# Mutating an antibody Fv against Nse1

The target is non-structural maintenance of chromosomes element 1 (Nse1) from Schizosaccharomyces pombe, a subunit of the Smc5/6 genome maintenance complex. The site considered here spans helices, strands and loops, and mixes charged, polar and hydrophobic side chains.

Target sequence: MEKERQDGLSDKHKFILQYIMCRTAGVDNEQVRELVQEQYGETATVEDVINELNNSLHNFDFKIKRVQDQLDGRLTLHFQNLSGDPVSQMATPYPPVQIELMRKIIEWIMKCDDYQYSLTTLQIQKLSRKEMGLAPSVIESHLHTFERDGWLRQREGIWTFTNHALAELDAYLHNEYESNLYECNACREIVIAGYVCDCGYCLHVYCCKHLAHVNCINCNTPWANATVIGRW

Starting Fv sequence: VH: QVQLQQSGPRLVRPSQTLSLTCAISGDSVSSDYVAWSWIRQSPSRGLEWLGRTYYRSKWYYDYAVSVKSRITVNPDTSRNQFTLQLNSVTPEDTALYYCARDQGIAAAGLYYFDYWGQGTLVTVSS VL: QSALTQPASVSGSPGQSITISCTGTSSDVGGYNFVSWYQQHPDKAPKVLLYEVSNRPSGVSSRFSGSKSGNTASLTISGLQAEDQADYHCSSYTTSSTYVFGGGTKLTVL

Predicted complex (target, then binder):
């Protein structure tokens, strides 16, 4: 076998890393699995290759995170920069006003009422005018940019975080919005689509489908009566 | 390739603390997609899961009810290993102890042990 | 004492099929699909055969199959071979975020 370099990356590892890095919105785990098998043989696992990459990347404050979709459970891989301010890192190509708008949208999503963790276009326009003085047409342009670049997603004018944004913002959300966030009791990841029982036990939509019976294991209340988190 | 290498004493006196170490190669104890478990095996009880540790933005610990008051499982990121400490042991704690990588990632549905250490027979006797 | 009930022993002749049962409760086998099966030869660590009731990891023979009905999971070994003689353990994840194991089944190939 080729002896590893001082930086810990072989040419095959660097190829896999570049594949993931070039897909800033995340890459499907199964696509990476196929690529790993092409490079290393059919018995190679994506998990082992990602672990080896992360051992080397940690020294440079980078990481590859595997993210489970909160609704359907699909796994994607996301390249992260762990250094500095995550919002500034994810918004580096944007003008200062768009960086500030992104910070405000994050705050508004995390502090929105009724467990929605999402905002309508109209809500964003009203808040942006009130707090930043921005015109509605400017907001629509910026939201389109954030959607195109994979930071926000929308369905019928209801905006929330993508899986990519959740991965990049994980540390920031825990640090700045600890009192406003819910974590899944099954997988320990932040919940923006799921259920919370009156007793505080919380699950993603997907985790609830696969782990919970009809009732909450902590208090035995039916999940049908739980508060819905998010709009999905 | 992931390998788990166990070490620790084979003889422990009653009322003392049993301490075992599992060194990891080919993976990181702080990998955020797996967990690290201790399992023991005796003729009278078969296989028995004791506890685990894992990292998801912070460190988490799950312990079997039967040993929860006496067990500690600790990660050591600088040495890439994890340890088992079981306090106040009795002869009933005599068993073959295994460390294992735990595929307990969420509803992705893995929840099994894919790599096991070689096993350490620990005898609790005076 | 084991949380999951398995028969203590089972036997079969080469080429035959055998089935090993694993019975739990609604808090483990019946509540989730997180049942796994392990083969253990003498003086060796267990080796996973199946996870999520019926999925085989890479490198496990298709002669091993699994199913579940209610609170009972089953491992079926078809085309029995001499090397299948071993102990077989079932395991389930529980609603309390723990694992439980069956008592184990000794398979004898006649």
């Amino acid at each position: 076998m080729e002896k590893e370099r001082q930086d810990g990356l072989s040419d095959k590892h660097k190829f896999i890393l570049q594949y993931i890095m070039c897909r800033t919105a995340g890459v499907d785990n199964e696509q990476v699995r196929e690529l790993v098998q092409e490079q290393y043989g059919e018995t190679a696992t994506v998990e082992d290759v990602i672990n080896e990459l992360n051992n080397s990347l940690h020294n440079f404050d980078f990481k590859i995170k595997r993210v489970q979709d909160q609704l359907d459970g699909r796994l994607t891989l996301h390249f992260q920069n762990l250094s500095g301010d995550p919002v500034s890192q994810m918004a580096t190509p944007y003008p200062p006003v768009q960086i500030e708008l992104m910070r405000k949208i994050i705050e508004w999503i995390m502090k929105c009422d009724d467990y929605q963790y999402s905002l309508t276009t109209l809500q964003i326009q009203k808040l942006s005018r009130k707090e930043m003085g921005l015109a509605p047409s400017v907001i629509e342009s910026h939201l389109h940019t954030f959607e195109r670049d994979g930071w926000l997603r929308q369905r019928e004018g209801i905006w929330t975080f993508t899986n990519h944004a959740l991965a990049e913002l994980d540390a920031y959300l825990h640090n700045e919005y600890e009192s406003n966030l819910y974590e899944c009791n099954a997988c320990r990841e932040i919940v923006i689509a799921g259920y919370v029982c009156d007793c505080g036990y919380c699950l993603h939509v997907y985790c609830c489908k696969h782990l919970a019976h009809v009732n909450c294991i902590n208090c035995n209340t039916p999940w049908a009566n739980a508060t819905v988190i998010g709009r999905w | 390739q992931v390998q788990l290498q166990q070490s620790g004493p084979r003889l422990v006196r009653p009322s003392q603390t049993l301490s075992l170490t599992c060194a990891i190669s080919g993976d990181s104890v702080s990998s955020d997609y797996v967990a690290w478990s201790w399992i023991r095996q005796s003729p009278s009880r078969g296989l028995e899961w004791l506890g685990r540790t894992y990292y998801r933005s912070k460190w988490y610990y799950d312990y079997a009810v039967s040993v929860k008051s006496r067990i500690t499982v600790n990660p050591d990121t600088s040495r890439n290993q994890f340890t088992l400490q079981l306090n106040s042991v009795t002869p009933e704690d005599t068993a073959l102890y295994y460390c294992a990588r735990d595929q307990g990632i969420a509803a992705a549905g893995l929840y099994y042990f894919d790599y096991w250490g070689q096993g350490t027979l620990v005898t609790v006797s005076s | 004492q084991s949380a999951l009930t398995q028969p203590a022993s089972v036997s079969g002749s080469p080429g035959q099929s055998i089935t090993i049962s694993c019975t739990g409760t609604s808090s483990d086998v019946g509540g989730y699909n997180f049942v796994s099966w392990y083969q253990q030869h003498p003086d060796k660590a267990p080796k996973v055969l199946l996870y999520e009731v019926s999925n085989r990891p890479s490198g496990v023979s298709s002669r091993f199959s699994g199913s579940k009905s209610g609170n009972t999971a089953s491992l079926t070994i078809s085309g029995l071979q001499a090397e299948d003689q071993a102990d077989y353990h079932c395991s389930s994840y529980t609603t309390s975020s723990t694992y439980v194991f069956g008592g184990g089944t000794k398979l004898t190939v006649l």

Residues are numbered sequentially along each chain, without an antibody numbering scheme, and the antibody's are marked heavy or light. Every structure and binding effect here is computed, and none is measured. Each design is compared with its parent, the best design so far. The starting Fv has no reliably predicted pose on Nse1.

## Design 1: heavy Y60Q

The mutation is heavy Y60Q, and predicted binding remains as poor as the parent's. Trading an aromatic ring for an amide in CDR-H2 leaves the pose uncertain, so there are no contacts to interpret. The starting Fv remains the parent.

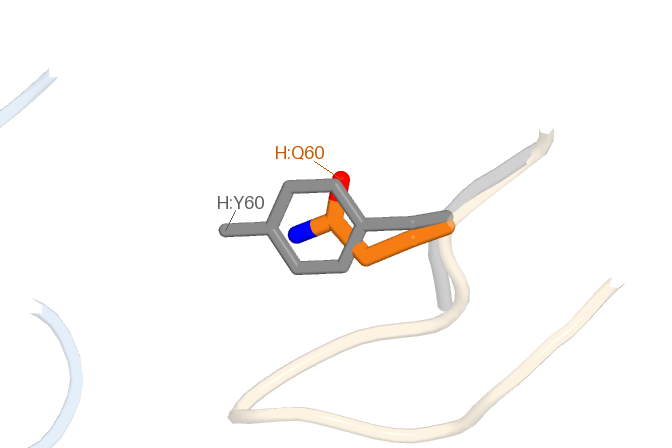
Heavy Y60Q, with the parent laid onto the new pose, shows the old side chain in gray and the new in orange, while target residues, blue elsewhere, are too distant to draw. Each close-up shows one of several predicted models, with close polar atoms joined by dashes; the discussion ignores those that don't recur across predictions.

## Design 2: light F34Q and T95W

With light F34Q and T95W, affinity will probably stay just as poor. CDR-L1 loses a ring and CDR-L3 gains one, but the Fv still cannot be placed with confidence. Neither mutation is kept.

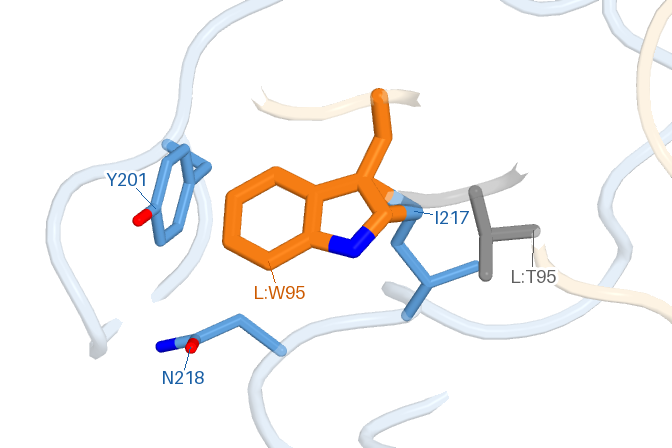
Light T95W is shown with target Y201, I217 and N218.

## Design 3: heavy Y33S and G109F

Once heavy Y33S and G109F are introduced, the Fv is predicted to bind more tightly. A defined pose appears, with heavy F109 in CDR-H3 resting against target Y206 and H210, and heavy S33 in CDR-H1 grazing target E47. Phenylalanine offers a packing surface that glycine lacks, which plausibly helps, although neither mutation is tested alone. This design becomes the parent.

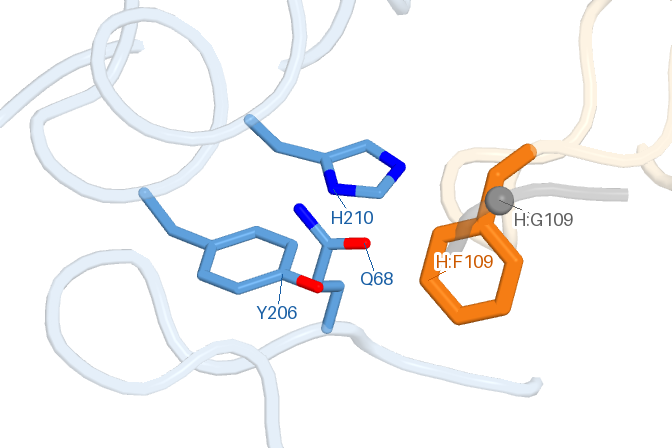
Heavy G109F is shown with target Q68, Y206 and H210.

## Design 4: heavy S31Y and Y61D

The heavy S31Y and Y61D variant underperforms the parent in predicted binding. Neither heavy S31 in CDR-H1 nor heavy Y61 in CDR-H2 touches the target consistently in the parent, yet the pose becomes uncertain. The contacts do not explain why, and both mutations are dropped.

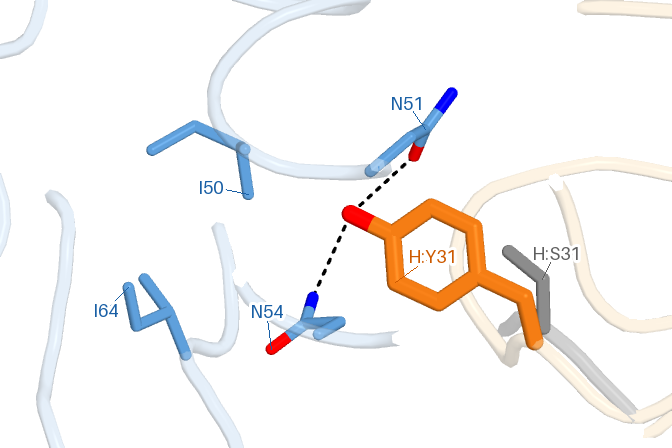
Heavy S31Y is shown with target I50, N51, N54 and I64.

## Design 5: heavy D32N, G104W and F109G

Here the mutations are heavy D32N, G104W and F109G, and modelled binding worsens. Asparagine lacks the charge that paired heavy D32 with target K63, and glycine removes the ring that met target Y206 and H210. Tryptophan adds bulk where heavy G104 had no lasting contact. Any of these could explain why no reliable pose remains. The parent stays.

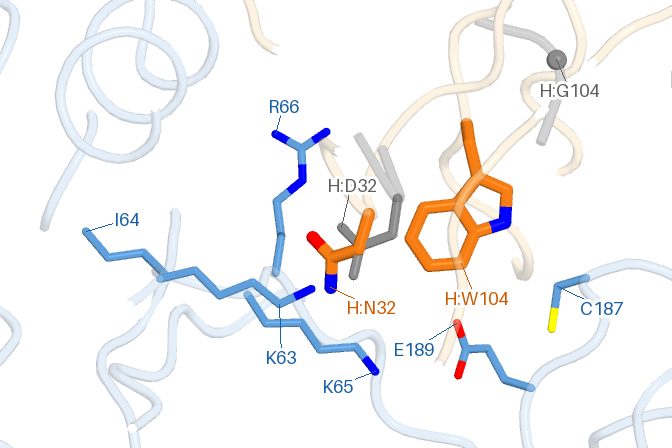
Heavy D32N and G104W are shown with target K63, R66, C187 and E189.

## Design 6: heavy Y60K and light E52L

With heavy Y60K and light E52L, affinity is expected to decrease. In the parent, heavy Y60 hydrogen-bonds to target E183 and lies against target R188, while light E52 in CDR-L2 brushes target H210. The variant has no dependable pose. Lysine may be repelled by target R188, but its effect cannot be separated from the leucine's. Both are discarded.

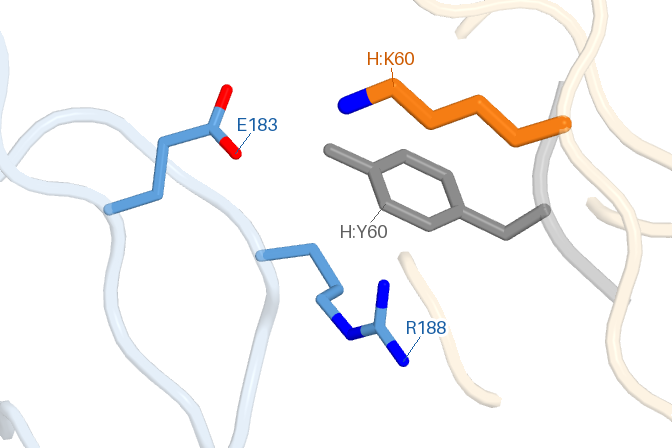
Heavy Y60K is shown with target E183 and R188.

## Design 7: heavy S31D and Y61D

Once heavy S31D and Y61D are introduced, the Fv is modelled as a weaker binder. Both add negative charge at positions without stable target contacts, so the contacts give no reason for the pose becoming unreliable. The parent is unchanged.

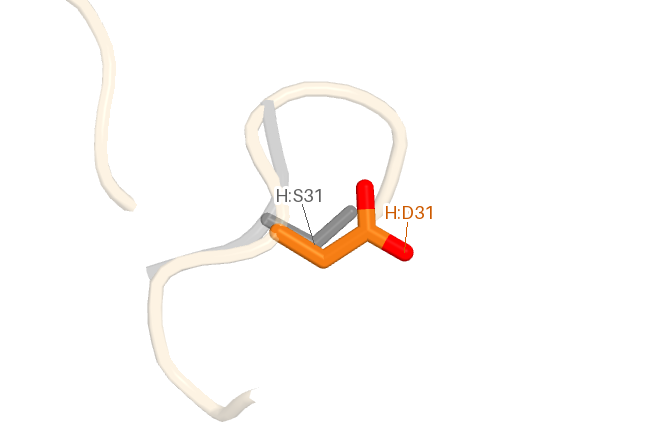
Heavy S31D is shown with the parent laid onto the new pose and no target residue near enough to draw.

## Design 8: heavy S31D, S33Y and Y61D

The heavy S31D, S33Y and Y61D variant outperforms the parent in computed binding. Where serine only grazed target E47, heavy Y33 nestles against target I50, K65 and R66 and hydrogen-bonds to that arginine's backbone. Heavy D31 skims target N51, and heavy D61 has no stable partner. Elsewhere, light Y32 gains a hydrogen bond to target H213, and heavy Y54 loses its packing against target R188.

Only heavy S33Y separates this from design 7, so the tyrosine earns the credit in this background. All three mutations are carried forward.

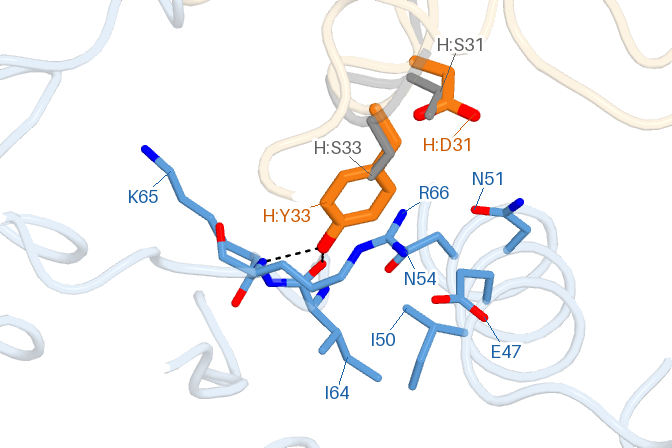
Heavy S33Y and S31D are shown with target E47, I50, N51, K65 and R66.

## Design 9: heavy Y33S, S57Y and A106P

This time the mutations are heavy Y33S, S57Y and A106P, and predicted binding worsens sharply. The heavy Y33 ring is gone, as is the CDR-H2 serine, heavy S57, that hydrogen-bonded to target D170. Heavy A106 had no steady contact, but proline there may constrain CDR-H3. No credible pose survives to help separate these causes, and the parent stands.

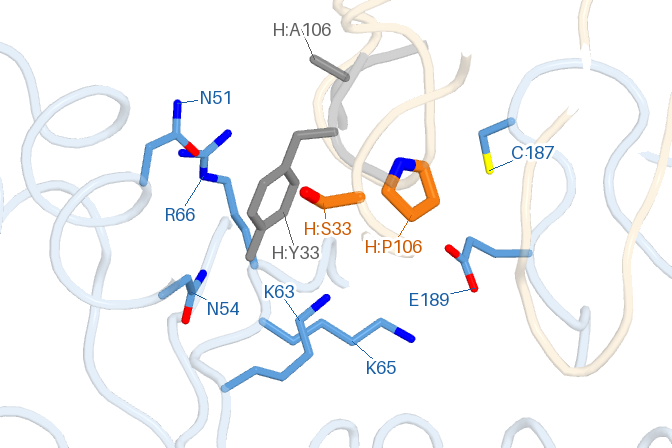
Heavy Y33S and A106P are shown with target K63, K65, R66, C187 and E189.

## Design 10: heavy Y33L and F109S

With heavy Y33L and F109S, affinity is predicted to fall steeply. Leucine cannot make tyrosine's side-chain hydrogen bond to the target R66 backbone, and serine is a small substitute for a ring that met target Y206, C207 and H210. Stripping both aromatic contacts together probably explains the loss of a defined pose. Neither mutation is retained.

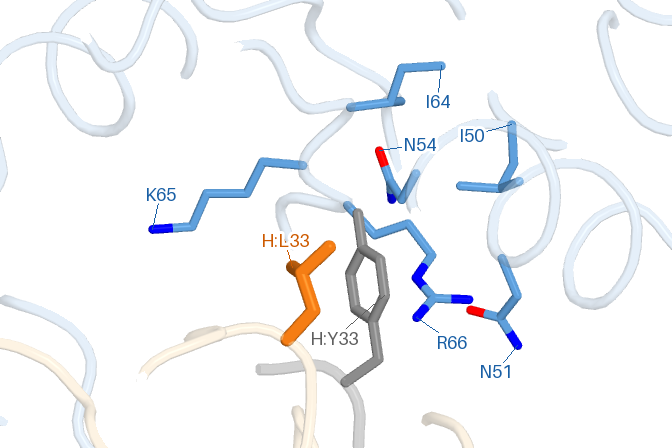
Heavy Y33L is shown with target I50, N51, K65 and R66.

## Design 11: heavy Y33S, S57Y and A108Y

Once heavy Y33S, S57Y and A108Y are introduced, predicted binding is neither clearly tighter nor weaker. Heavy S33 gives up the tyrosine's contacts. Heavy Y57 exchanges the hydrogen bond to target D170 for one to N175 and leans on target H174. Heavy Y108, where alanine only brushed target L75, packs against target L75 and R66 and hydrogen-bonds to the latter's backbone. Heavy A107 also settles against target Q68.

CDR-H3 thus seems to take over part of heavy Y33's role, which may explain the contrast with design 9. The parent is kept.

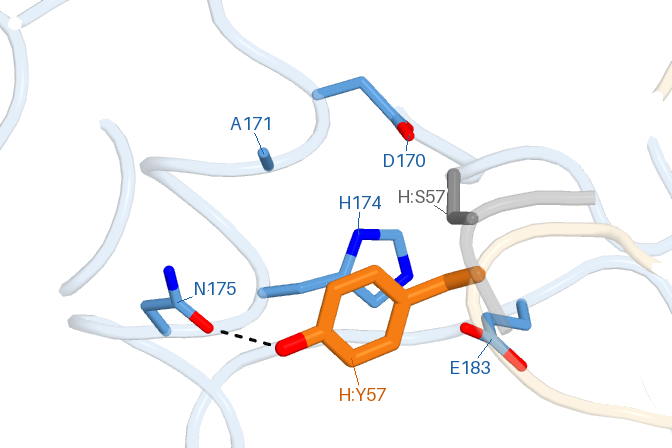
Heavy S57Y is shown with target D170, H174, N175 and E183.

## Design 12: heavy Y33S, S57R and A106D

The heavy Y33S, S57R and A106D variant roughly parallels the parent in modelled binding. In a shifted pose, heavy R57 replaces serine's hydrogen bond with salt bridges to target D170 and E189. It also lies along target H174 and hydrogen-bonds to the target R188 backbone. Heavy S33 and D106 have no lasting contacts. Losing heavy Y33, and placing arginine near the positive target K65, may offset the gains. The parent stays.

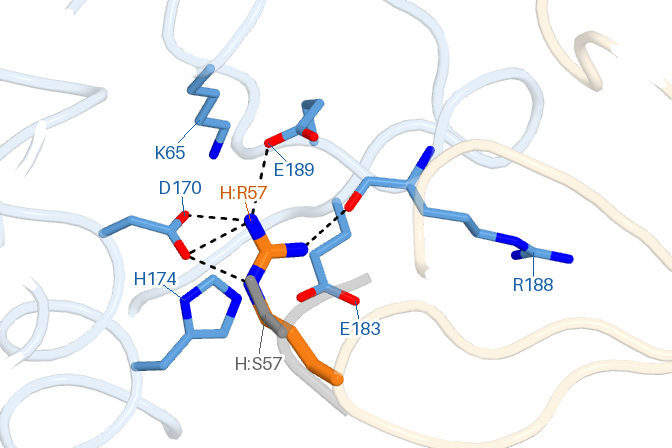
Heavy S57R is shown with target K65, D170, H174, R188 and E189.

## Design 13: heavy V34Y

The sole mutation is heavy V34Y, and predicted binding improves. Valine had no steady contact, and tyrosine only skims target E47 and R66, so the benefit may be indirect, through a repositioned CDR-H1. Heavy D31 and D32 gain salt bridges to target R66 and K65, respectively. Heavy Y54 again packs against target R188, while light Y32 loses its hydrogen bond to target H213. This design becomes the parent.

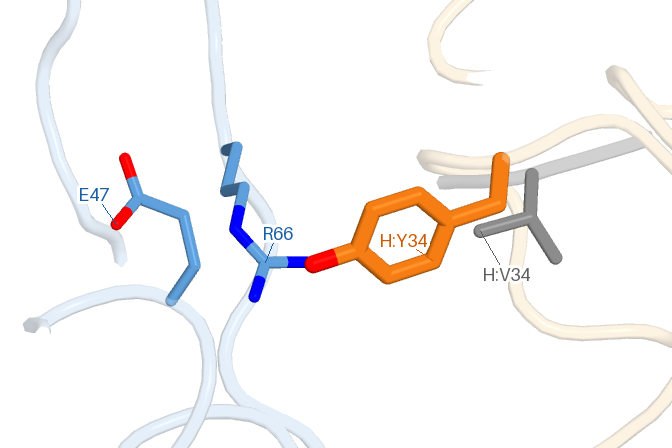
Heavy V34Y is shown with target E47 and R66.

## Design 14: heavy S28R, Y33E, S37N and S57R, with light S36N

With heavy S28R, Y33E, S37N and S57R plus light S36N, affinity is expected to increase. Heavy E33 trades tyrosine's packing against target R66 and L75 for salt bridges to target K63 and R66 and a hydrogen bond to that arginine's backbone.

Where serine reached target D170 and H174, heavy R57 forms salt bridges with target D170, E183 and E189, despite lying near target K65. It also packs against target H174 and hydrogen-bonds to both that histidine and the target R188 backbone. In CDR-H1, heavy R28 rests on target H58, whereas serine just grazed target N55. Heavy position 37 and light position 36 lack stable contacts before and after.

Light T95 gains packing against target H213, while the contacts gained by heavy D31, D32 and Y54 in design 13 disappear. Complementary charge is a plausible reason for the improvement, but no mutation is isolated. All five are carried forward.

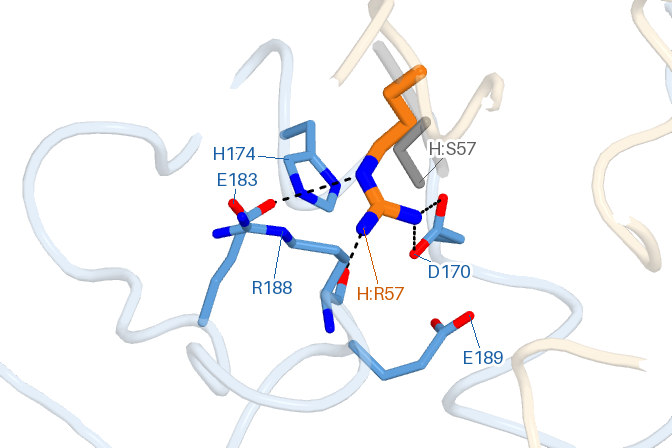
Heavy S57R is shown with target D170, H174, E183, R188 and E189.

## Design 15: heavy N37S and A107P, with light R56K

Once heavy N37S, heavy A107P and light R56K are introduced, the Fv is predicted to bind about as tightly as before. Heavy P107 sits against target L75, where alanine had only brushed target Q68, and the other two positions remain unengaged. Heavy R56 gains a hydrogen bond to the target C187 backbone, and heavy F109 reaches target A186 and C187.

Losses may cancel these gains: heavy G26 and Y115 give up hydrogen bonds to target N55 and D48, and light T95 no longer packs against target H213. The parent is unchanged.

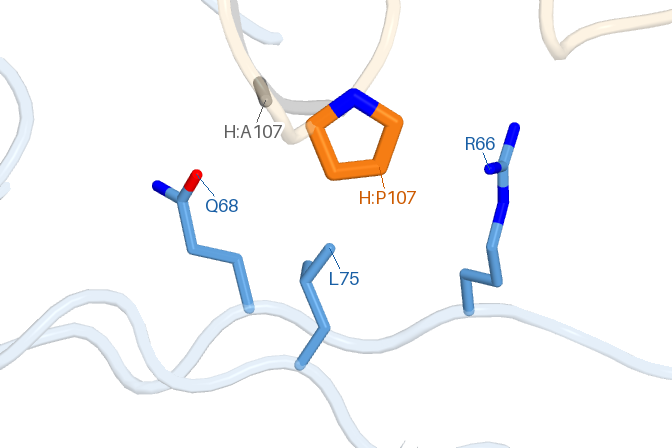
Heavy A107P is shown with target R66, Q68 and L75.

## Design 16: heavy N37S, Q103R and A107P

The heavy N37S, Q103R and A107P variant outperforms the parent in predicted binding. Heavy R103 in CDR-H3 forms a salt bridge with target E47, where glutamine only skimmed target E47 and R66. Heavy P107 again meets target L75, and heavy S37 has no steady partner. Heavy R28 gains packing against target N54, heavy R56 and A106 engage target C187, and heavy Y115 loses its hydrogen bond to target D48.

Comparison with design 15 points to the new salt bridge, although the two also differ at light position 56. All three mutations are kept.

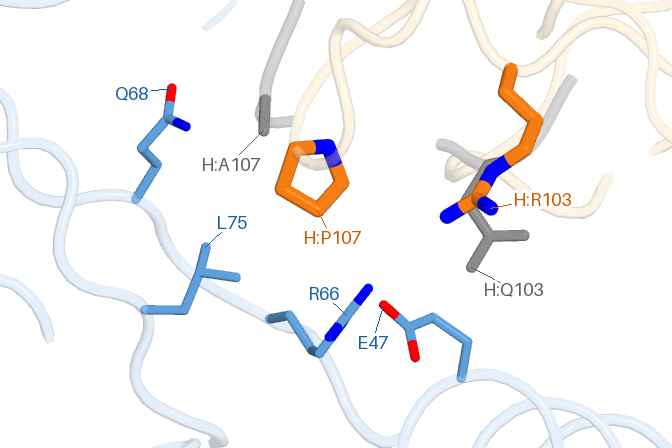
Heavy A107P and Q103R are shown with target E47, R66, Q68 and L75.

## What the predictions favor against Nse1

Design 16 is the best overall, with a confidently modelled interface and far better predicted binding than the start. It carries heavy S28R, S31D, Y33E, V34Y, S57R, Y61D, Q103R, A107P and G109F, plus light S36N.

Final Fv sequence: VH: QVQLQQSGPRLVRPSQTLSLTCAISGDRVSDDEYAWSWIRQSPSRGLEWLGRTYYRRKWYDDYAVSVKSRITVNPDTSRNQFTLQLNSVTPEDTALYYCARDRGIAPAFLYYFDYWGQGTLVTVSS VL: QSALTQPASVSGSPGQSITISCTGTSSDVGGYNFVNWYQQHPDKAPKVLLYEVSNRPSGVSSRFSGSKSGNTASLTISGLQAEDQADYHCSSYTTSSTYVFGGGTKLTVL

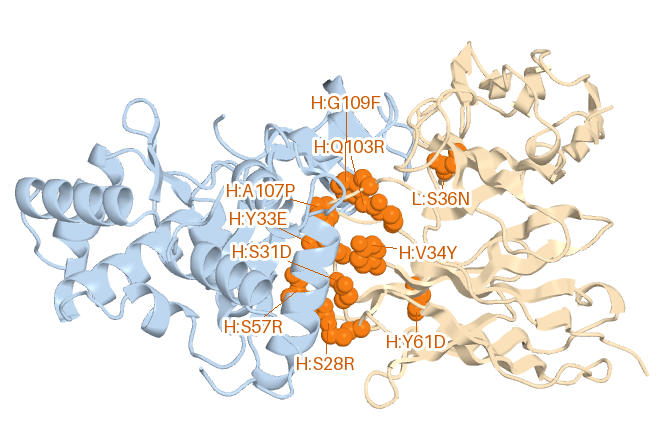
The final complex shows the target in pale blue and the Fv in pale orange, with side chains that differ from the start as orange spheres.

The predictions favor a heavy chain that matches the target's charges patch by patch. Acidic heavy D32 and E33 face target K63 and R66. Long, basic heavy R56 and R57 reach the patch of target D170, E183 and E189, while heavy R103 pairs with target E47. Tyrosine also serves at heavy position 33 and, like glutamate, hydrogen-bonds to the target R66 backbone. Tyrosine at heavy position 34 helps despite little direct contact.

Packing completes the modelled interface. Heavy F109 supplies a ring against target C207 and H210, with heavy Y111 and light Y32 and F34 around target L211. Heavy Y60 lies against target R188, heavy P107 against target L75, and heavy R28 against target N54 and H58.

The predictions discourage shrinking heavy F109, neutralizing heavy D32, placing lysine at heavy position 60, or giving up the heavy position 33 contacts without compensation elsewhere. Those warnings come from combined mutations, so each remains an inference.